A nanobody on a Plasmodium berghei Cir/Yir/Bir protein: what does the surface ask for?

A tyrosine on one of the target's helices gives this site its character: a broad aromatic ring with greasy neighbours on one side and polar ones on the other. The target is a putative Plasmodium variant antigen protein of the Cir/Yir/Bir family, possibly one domain of it.

Target sequence: MDINISHMSKFYKLLKLLCDMDTSYNNENSSQALEHAKAFADEYQKLLNDDNNIDNSSYNKVLLVLSNYYNNFEKGRSYNGTSINLSP

That tyrosine is Tyr44. Phe40, Ala41 and Tyr70 lie near it, with Leu48, Ser67 and Asn71 also in the site. A loop carrying Asp51, Ile54 and Asp55 forms another edge.

The binder is a nanobody, numbered sequentially along its chain.

Starting nanobody: QVQLVESGGGLVQPGGSLRLSCAASGFTFSNHRMSWVRQAPGEGFEWVSSISRRGRTGDGDSAKGRFTTSRDDAKNTLYLQMSNLQPEDTGVYYCATELTDSRGLLRLSWGQGTQVTVSS

In silico complex, binder last:
């Protein structure tokens, strides 16, 4: 994997935001979950627009995985309740 | 309304070539990084390539040396030139981009895809 320590820190931040989104929904705090989702979007866009990494295969594979997980999380949360529904 | 429409797929023999196009509308195409991804039957999505706003490209392992990604910002069109196609390249090819909706949330946008079938 061609990911250095600086990349790991940034990817960790995105992963933590996904976990915080999940925790906020499990605690029925929809406004906090939305806040984390917005923060994820902001940080993700910064990493996506970093042209210095466009040719780094591992970097781009991780971004795709994270965006796919985020997108599936978004689709699953359309139900109101105490837990997040991640099924289609 | 955001639209991404892939075209140019078809049936080719091993070793053959195809040129895929993706027509984009409903957003400022020149401001966004664009990507090609594919899905083979019974498999997950695989990153094929990306191209930055400034035209720099990054290729996935399957694309290196065989595929060329380009963009024409005047025509709002993304291209994938594929050569030396093999049966394992069979799948549905999608163009994709990341947009931000009115709430500030990330929205992954994909087209409906174009089928590429490599078979003798």
């Amino acid at each position: 994997m061609d990911i250095n320590i600086s990349h790991m820190s940034k990817f960790y931040k995105l992963l933590k935001l996904l976990c915080d989104m999940d925790t906020s929904y499990n605690n029925e705090n929809s406004s906090q979950a939305l806040e984390h989702a917005k923060a994820f979007a902001d940080e993700y866009q910064k990493l996506l627009n970093d042209d210095n990494n466009i040719d780094n295969s591992s970097y781009n594979k991780v971004l795709l995985v994270l965006s796919n997980y985020y997108n599936n999380f978004e689709k699953g949360r359309s139900y109101n309740g105490t837990s997040i529904n991640l099924s289609p | 309304q955001v639209q991404l429409v892939e075209s140019g797929g078809g049936l080719v023999q091993p070793g053959g070539s195809l040129r895929l196009s993706c027509a984009a509308s409903g957003f400022t195409f020149s401001n966004h990084r664009m990507s090609w991804v594919r899905q083979a039957p019974g498999e997950g999505f695989e990153w094929v390539s990306s191209i930055s706003r400034r035209g720099r490209t990054g290729d996935g392992d399957s694309a290196k040396g065989r595929f060329t990604t380009s963009r024409d910002d005047a025509k709002n069109t993304l291209y994938l030139q594929m050569s030396n196609l093999q049966p394992e390249d069979t799948g549905v090819y999608y163009c994709a981009t990341e947009l931000t909706d009115s709430r500030g949330l990330l929205r992954l946008s994909w087209g409906q895809g174009t089928q590429v079938t490599v078979s003798s």

Its Leu106 packs on the aromatic patch, Leu105 on the target's Leu34, Ala37 and Lys38, and Arg33 on Leu48. Structures and binding changes alike are computed, by a model that judges predicted interfaces; nothing here is measured. Each design below starts from the best design so far.

1. What follows from leucine in place of Arg33, isoleucine in place of Thr57 and methionine in place of Glu98? Arg33 packs on the target's Leu48, hydrogen-bonds to its backbone and also bonds to Asn60. Thr57 lightly meets Ile54 and Asp55. Glu98 packs on Tyr44 and Leu48 and hydrogen-bonds to Ser67.
Prediction: the trio is predicted to be damaging, so the starting design stays the best. The model settles on no reliable arrangement, so new contacts cannot be read. Losing polar side chains probably hurts, though the three replacements are not separated.

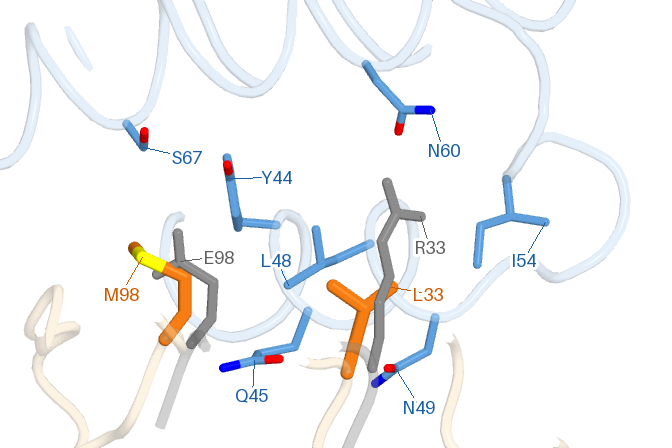
Leucine in place of Arg33 and methionine in place of Glu98, near the target's Tyr44, Leu48, Asn60 and Ser67, with old side chains gray, new ones orange and target residues blue. Throughout, dashed lines are the polar contacts of just the one model drawn; the discussion ignores those that don't recur across predictions.

2. What if Arg33 alone is changed, with tyrosine in its place? The arginine's contacts are the same: Leu48, its backbone, and Asn60 on the target.
Prediction: this replacement, too, is predicted to be damaging, and the starting design remains the best. Again the placement is uncertain. Tyrosine is polar but uncharged, which may matter; the contacts cannot settle it.

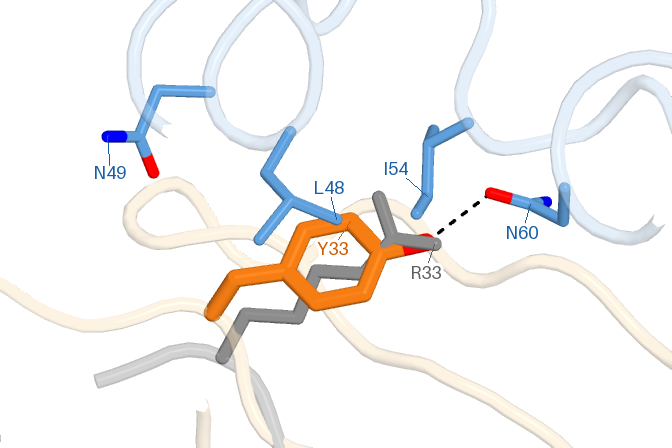
Tyrosine in place of Arg33, near the target's Leu48, Asn49, Ile54 and Asn60.

3. What do tyrosine in place of Leu106 and serine in place of Leu108 do together? Leu106 packs on the target's Phe40, Ala41, Tyr44 and Tyr70, and its backbone hydrogen-bonds to Tyr70. Leu108 only grazes Ser67 and Asn71.
Prediction: the pair is predicted to be strongly advantageous and becomes the best design so far. Tyr106 keeps the packing and adds a hydrogen bond to Ser67, while Ser108 hydrogen-bonds to Asn71. Polar side chains probably suit these polar neighbours, but this design does not say which replacement matters more.

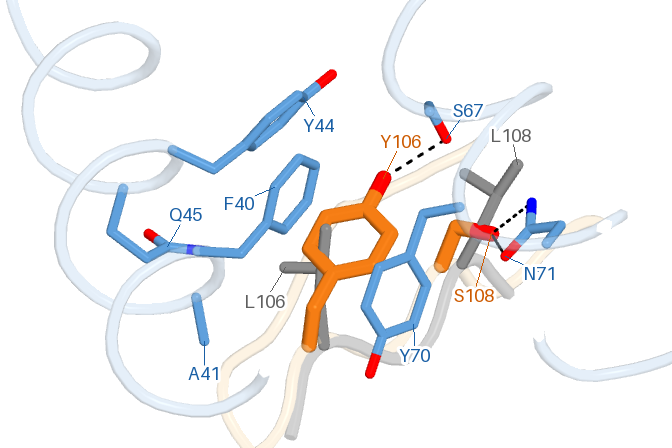
Tyrosine in place of Leu106 and serine in place of Leu108, near the target's Phe40, Tyr44, Ser67, Tyr70 and Asn71.

4. Does the new tyrosine matter by itself? Put leucine in place of Tyr106, keeping Ser108. Tyr106 packs on the target's aromatic patch and hydrogen-bonds to Ser67.
Prediction: the replacement is predicted to be tolerated, with no clear change, and is not carried forward. Leu106 still packs on Phe40, Ala41, Tyr44 and Tyr70, and touches Gln45; the binder's Thr100 gains a hydrogen bond to Gln45. The preceding gain therefore seems to rest mostly on serine at 108.

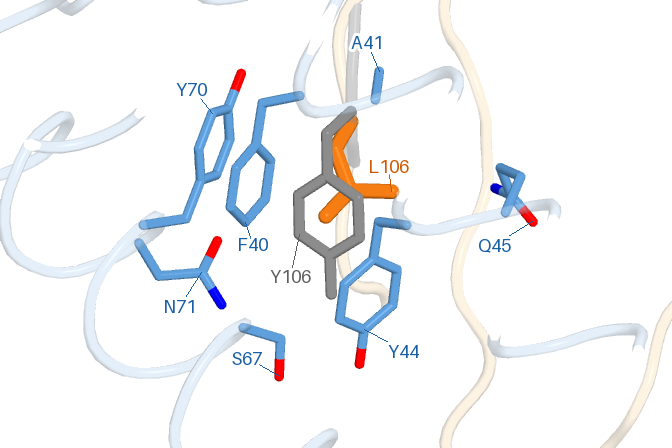
Leucine in place of Tyr106, near the target's Phe40, Ala41, Tyr44, Ser67 and Tyr70.

5. Can the second binding loop take a side chain at a glycine? Try valine in place of Gly58, which lightly meets the target's Ile54 and Asp55.
Prediction: the replacement is predicted to be strongly damaging; the best design so far is unchanged. Val58 packs on Asp55 and Ser57, and Ser52 gains packing on Ile54. But Arg33 loses its bond to the Leu48 backbone, Ser50 leaves Ile54 and Trp110 leaves Leu64. The added bulk probably disturbs neighbouring contacts.

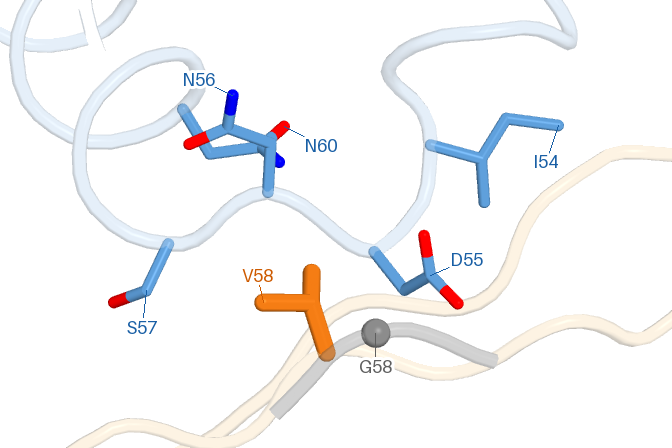
Valine in place of Gly58, near the target's Ile54, Asp55, Ser57 and Asn60.

6. What happens with alanine in place of Gly104 and aspartate in place of Tyr106? Gly104 barely meets the target's Lys38 and Ala41; Tyr106 packs on the aromatic patch and bonds to Ser67.
Prediction: the pair is predicted to be strongly damaging and is dropped. The nanobody shifts on the target. Asp106 now packs on and hydrogen-bonds to Asn85, Ala104 holds nothing steadily, and Trp110 trades Leu64 for Pro88. Arg54 loses its salt bridge with Asp51, and the backbone of Glu98 its bond to Gln45. A charged side chain is probably a poor match for the greasy patch, though the pair is not separated.

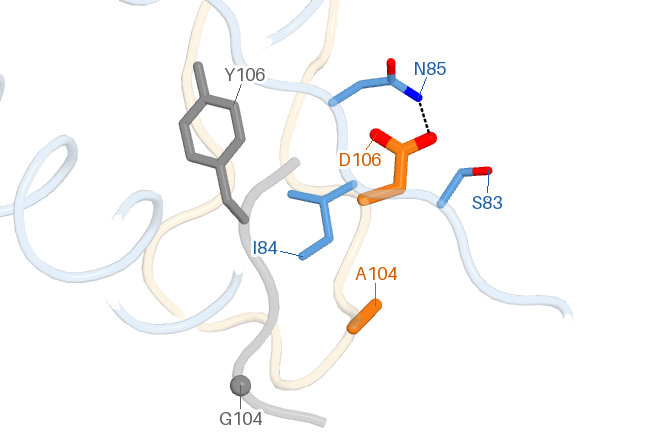
Aspartate in place of Tyr106 and alanine in place of Gly104, with the old binder laid onto the new pose, near the target's Ser83, Ile84 and Asn85.

7. Can larger aromatics help? Combine leucine in place of Arg33, phenylalanine in place of Glu98 and tryptophan in place of Tyr106. Arg33 holds Leu48 and Asn60 on the target; Glu98 packs on Tyr44 and Leu48, its backbone bonding to Gln45; Tyr106 packs on the patch and bonds to Ser67.
Prediction: the trio is predicted to be strongly damaging, leaving the best design so far in place. Phe98 keeps its predecessor's contacts and Trp106 keeps the packing but not the Ser67 bond. Leu33 packs on Leu48 and Ile54 without either hydrogen bond, a plausible cost, but no single replacement can be blamed.

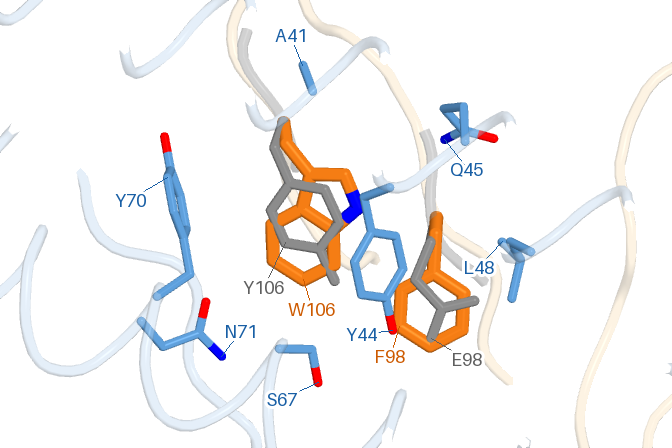
Tryptophan in place of Tyr106 and phenylalanine in place of Glu98, near the target's Tyr44, Gln45, Leu48, Ser67 and Tyr70.

8. What if three side chains are trimmed, with threonine in place of Arg53, glycine in place of Arg103 and valine in place of Tyr106? Arg53 barely meets the target's Asn49, and Arg103 its Lys38; Tyr106 packs on the aromatic patch and bonds to Ser67.
Prediction: the trio is predicted to be strongly damaging and is not kept. No trustworthy placement emerges. Valine is smaller than tyrosine or leucine and may fill the patch poorly, but the design does not isolate it.

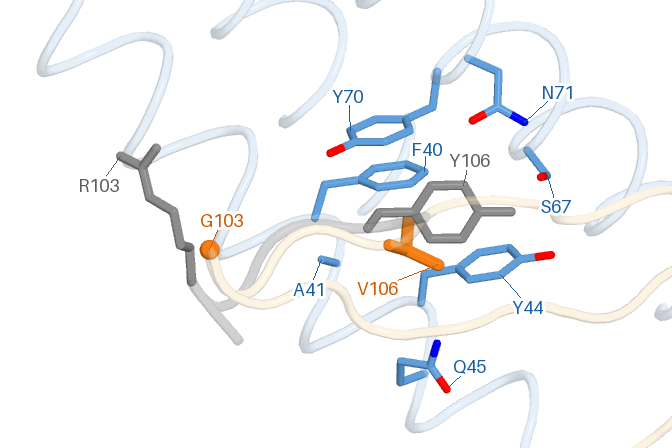
Valine in place of Tyr106 and glycine in place of Arg103, near the target's Phe40, Tyr44, Ser67 and Tyr70.

9. What about tyrosine in place of Arg33, leucine in place of Tyr106 and leucine in place of Arg107? Arg33 holds Leu48 and Asn60 on the target, Tyr106 the patch and Ser67, while Arg107 has no steady partner.
Prediction: the trio is predicted to be tolerated, about level with the best design so far, which stays. Tyr33 packs on Leu48 and Ile54 and keeps the Asn60 bond, but not the one to the Leu48 backbone. Leu106 keeps the greasy packing; Leu107 finds nothing. Val37 gains Leu64 and Glu98 a bond to Ser67, while Ser50 loses Ile54. Tyrosine's ability to hydrogen-bond may soften the loss of arginine here.

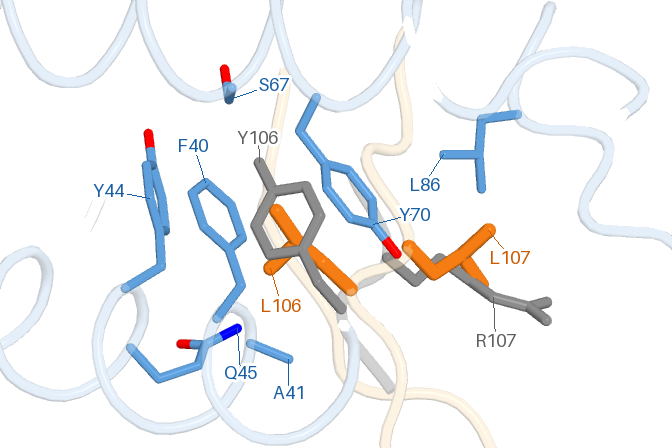
Leucine in place of Tyr106 and leucine in place of Arg107, near the target's Phe40, Tyr44, Ser67, Tyr70 and Leu86.

10. Do proline in place of Arg53 and lysine in place of Arg103 change much? The two arginines only brush the target's Asn49 and Lys38.
Prediction: the pair is predicted to be tolerated, and the best design so far carries on unchanged. Pro53 has no steady contact and Lys103 still only brushes Lys38. With so little contact at stake, a small effect is unsurprising.

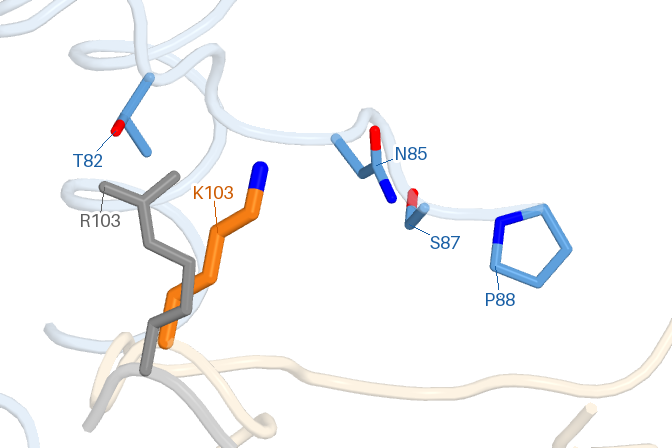
Lysine in place of Arg103, near the target's Thr82, Asn85, Ser87 and Pro88.

11. What if the charge at position 33 is reversed, with glutamate in place of Arg33? The arginine packs on the target's Leu48 and hydrogen-bonds to its backbone and to Asn60.
Prediction: the replacement is predicted to be strongly damaging and is discarded. The model finds no dependable placement. A negative charge is probably unwelcome where a positive one served.

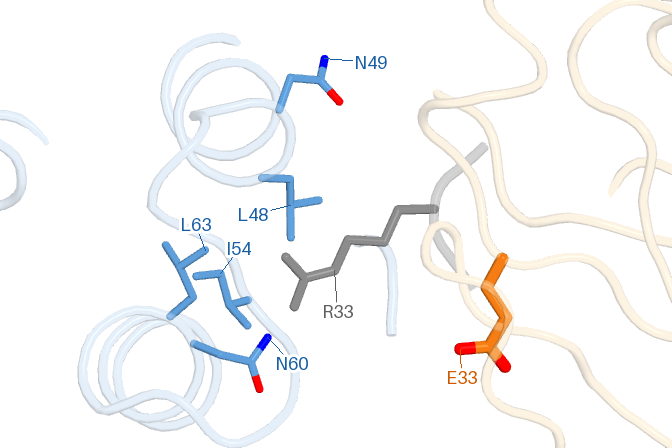
Glutamate in place of Arg33, near the target's Leu48, Asn49, Ile54 and Asn60.

12. Can a residue without steady contacts still matter? Put threonine in place of Asp59.
Prediction: the replacement is predicted to be advantageous and becomes the best design so far. The backbone of Thr59 hydrogen-bonds to the target's Asp55, Lys64 forms a salt bridge with Asp55, and Asp61 bonds to Ser57. In exchange, Arg56 loses Asp51 and Ile54, and Asp61 its salt bridge with Lys61. Removing a negative charge near Asp55 probably eases repulsion.

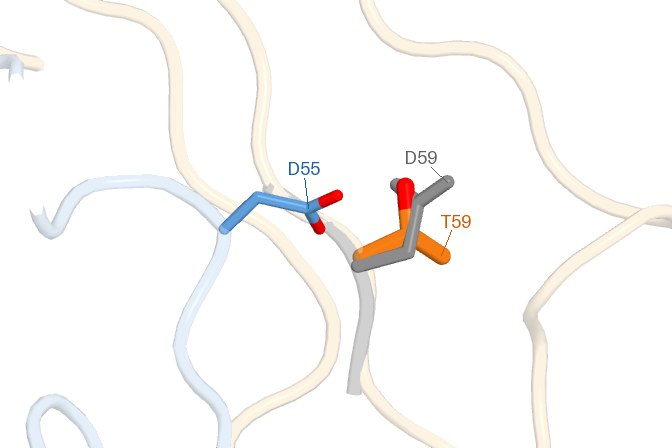
Threonine in place of Asp59, near the target's Asp55.

13. What do glycine in place of Ser50, phenylalanine in place of Glu98 and leucine in place of Tyr106 do together? Ser50 packs on the target's Ile54; Glu98 packs on Tyr44 and Leu48, its backbone bonding to Gln45; Tyr106 packs on the patch and bonds to Ser67.
Prediction: the trio is predicted to be advantageous and becomes the best design so far. Phe98 keeps those contacts and adds packing on Ser67. Leu106 keeps the patch, Gly50 barely meets Ile54, Thr100 gains a bond to Gln45, and Asp61 loses Ser57. An aromatic ring at 98 plausibly suits Tyr44 and Leu48, but the gain belongs to the trio.

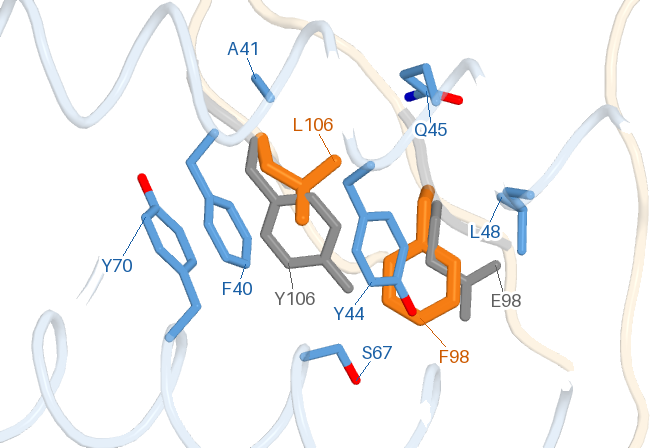
Leucine in place of Tyr106 and phenylalanine in place of Glu98, near the target's Phe40, Tyr44, Leu48, Ser67 and Tyr70.

14. What follows from lysine in place of Ser52, glycine in place of Thr100 and phenylalanine in place of Gly104? Ser52 lightly meets the target's Asp51 and Ile54, Thr100 hydrogen-bonds to Gln45, and Gly104 grazes Lys38 and Ala41.
Prediction: the trio is predicted to be strongly damaging, and the best design so far stands. No firm placement results. Glycine cannot supply threonine's side-chain bond, one possible cost among three untested separately.

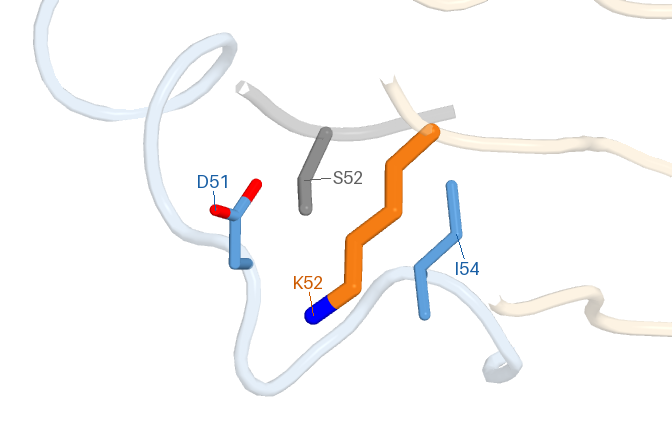
Lysine in place of Ser52, near the target's Asp51 and Ile54.

15. Does position 103 accept a ring, with histidine in place of Arg103? The arginine brushes the target's Lys38 and Asn85.
Prediction: the replacement is predicted to be tolerated, with no clear change, and is not adopted. His103 still brushes Lys38. The position seems to contribute little either way.

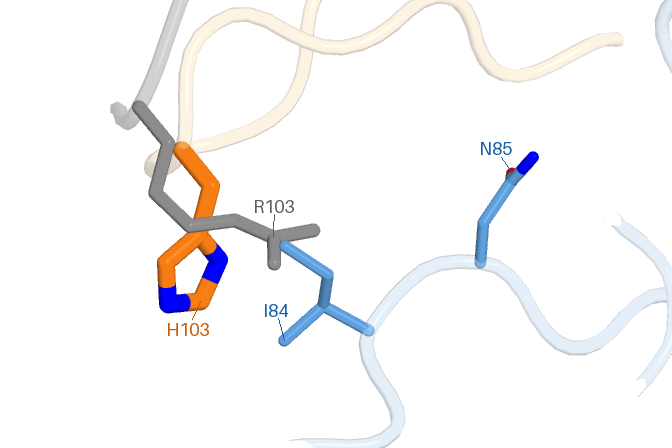
Histidine in place of Arg103, near the target's Ile84 and Asn85.

16. What about glycine in place of Thr57, asparagine in place of Gly104 and glycine in place of Arg107? Thr57 lightly meets the target's Ile54 and Asp55, Gly104 its Lys38 and Ala41, and Arg107 now forms a salt bridge with Glu74.
Prediction: the trio is predicted to be strongly damaging and is rejected. The nanobody shifts: Phe98 swaps Leu48 for Ala41, and Leu106 loses Phe40 and Tyr44. Arg56 regains Asp51 and Ile54. Gly57 grazes Ile54, Asn104 holds nothing, and Gly107 only brushes Tyr70 and Asn71. Losing the charge that pairs with Glu74 probably contributes.

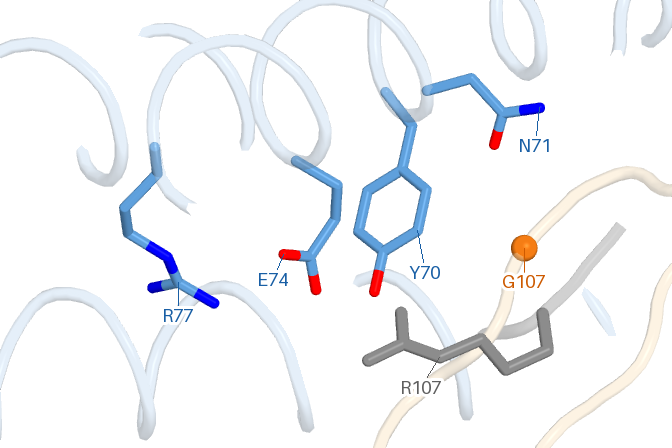
Glycine in place of Arg107, near the target's Tyr70, Asn71, Glu74 and Arg77.

17. Can two polar residues turn greasy, with valine in place of Thr100 and leucine in place of Ser108? They hydrogen-bond to the target's Gln45 and Asn71.
Prediction: the pair is predicted to be strongly damaging; the best design so far is kept. Val100 packs on Gln45 and Leu108 barely reaches Ile84. The Phe98 backbone loses its bond to Gln45, and Trp110 loses Leu64. Neither new side chain can hydrogen-bond, which likely explains part of the loss.

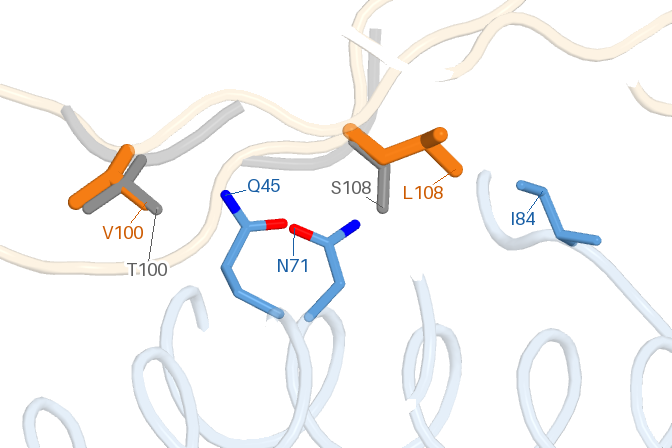
Leucine in place of Ser108 and valine in place of Thr100, near the target's Gln45, Asn71 and Ile84.

18. What do tyrosine in place of Arg33, methionine in place of Phe98 and proline in place of Leu105 do? Arg33 packs on the target's Leu48 and Ile54 and bonds to the Leu48 backbone and Asn60; Phe98 packs on Tyr44, Leu48 and Ser67, its backbone bonding to Gln45; Leu105 packs on Leu34, Ala37 and Lys38.
Prediction: the trio is predicted to be strongly damaging and is not carried forward. Met98 and Pro105 keep their predecessors' contacts, and Tyr33 keeps the packing but neither hydrogen bond. Ser52 gains a bond to Asp51; Trp110 loses Leu64. The lost bonds may count, but the contacts do not fully explain so large a drop.

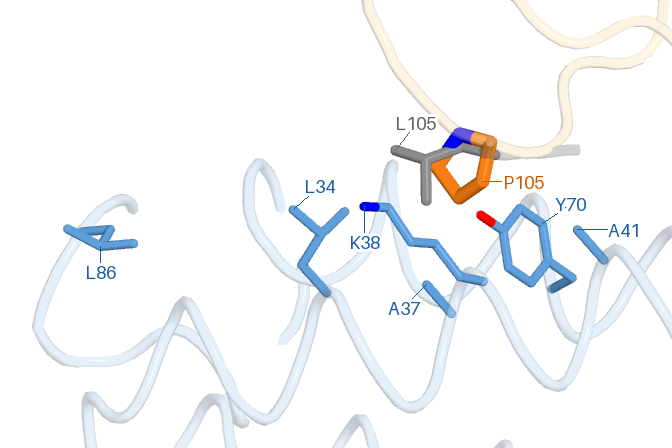
Proline in place of Leu105, near the target's Leu34, Ala37, Lys38 and Tyr70.

The overall best is the design from problem 13, predicted to be far better than the start. It differs by Gly50, Thr59, Phe98 and Ser108; position 106 is leucine again.

Final nanobody: QVQLVESGGGLVQPGGSLRLSCAASGFTFSNHRMSWVRQAPGEGFEWVSGISRRGRTGTGDSAKGRFTTSRDDAKNTLYLQMSNLQPEDTGVYYCATFLTDSRGLLRSSWGQGTQVTVSS

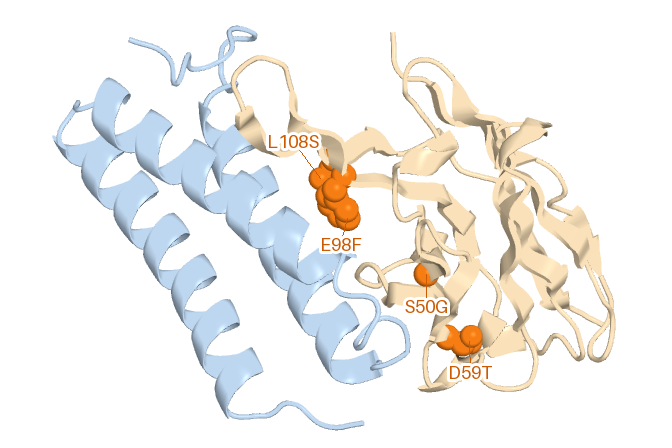
The whole final complex, target pale blue and binder pale orange, with side chains that differ from the start as orange spheres.

What does this target want from a binder? The predictions favor a greasy side chain at 106 against Phe40, Ala41, Tyr44 and Tyr70: leucine and tyrosine serve about equally, while aspartate, valine and tryptophan appear only in damaging combinations. They favor leucine at 105, and phenylalanine at 98 beside Tyr44 and Leu48, though its benefit was never isolated. At 108 they favor a small polar residue facing Asn71, the best-supported lesson here. Threonine at 100, facing Gln45, and arginine at 107, facing Glu74, look worth keeping, with the doubt that their losses came in company.

Arginine is the safest choice at 33, beside Leu48 and Asn60; glutamate is the clearest mistake to avoid, and tyrosine is tolerated only in one combination. Near Asp55, the predictions favor threonine over aspartate at 59 and glycine over valine at 58. Changes at 104 appear only in damaging combinations, so its glycine is best left alone. Position 103 accepts histidine, and lysine alongside proline at 53, so effort is better spent elsewhere.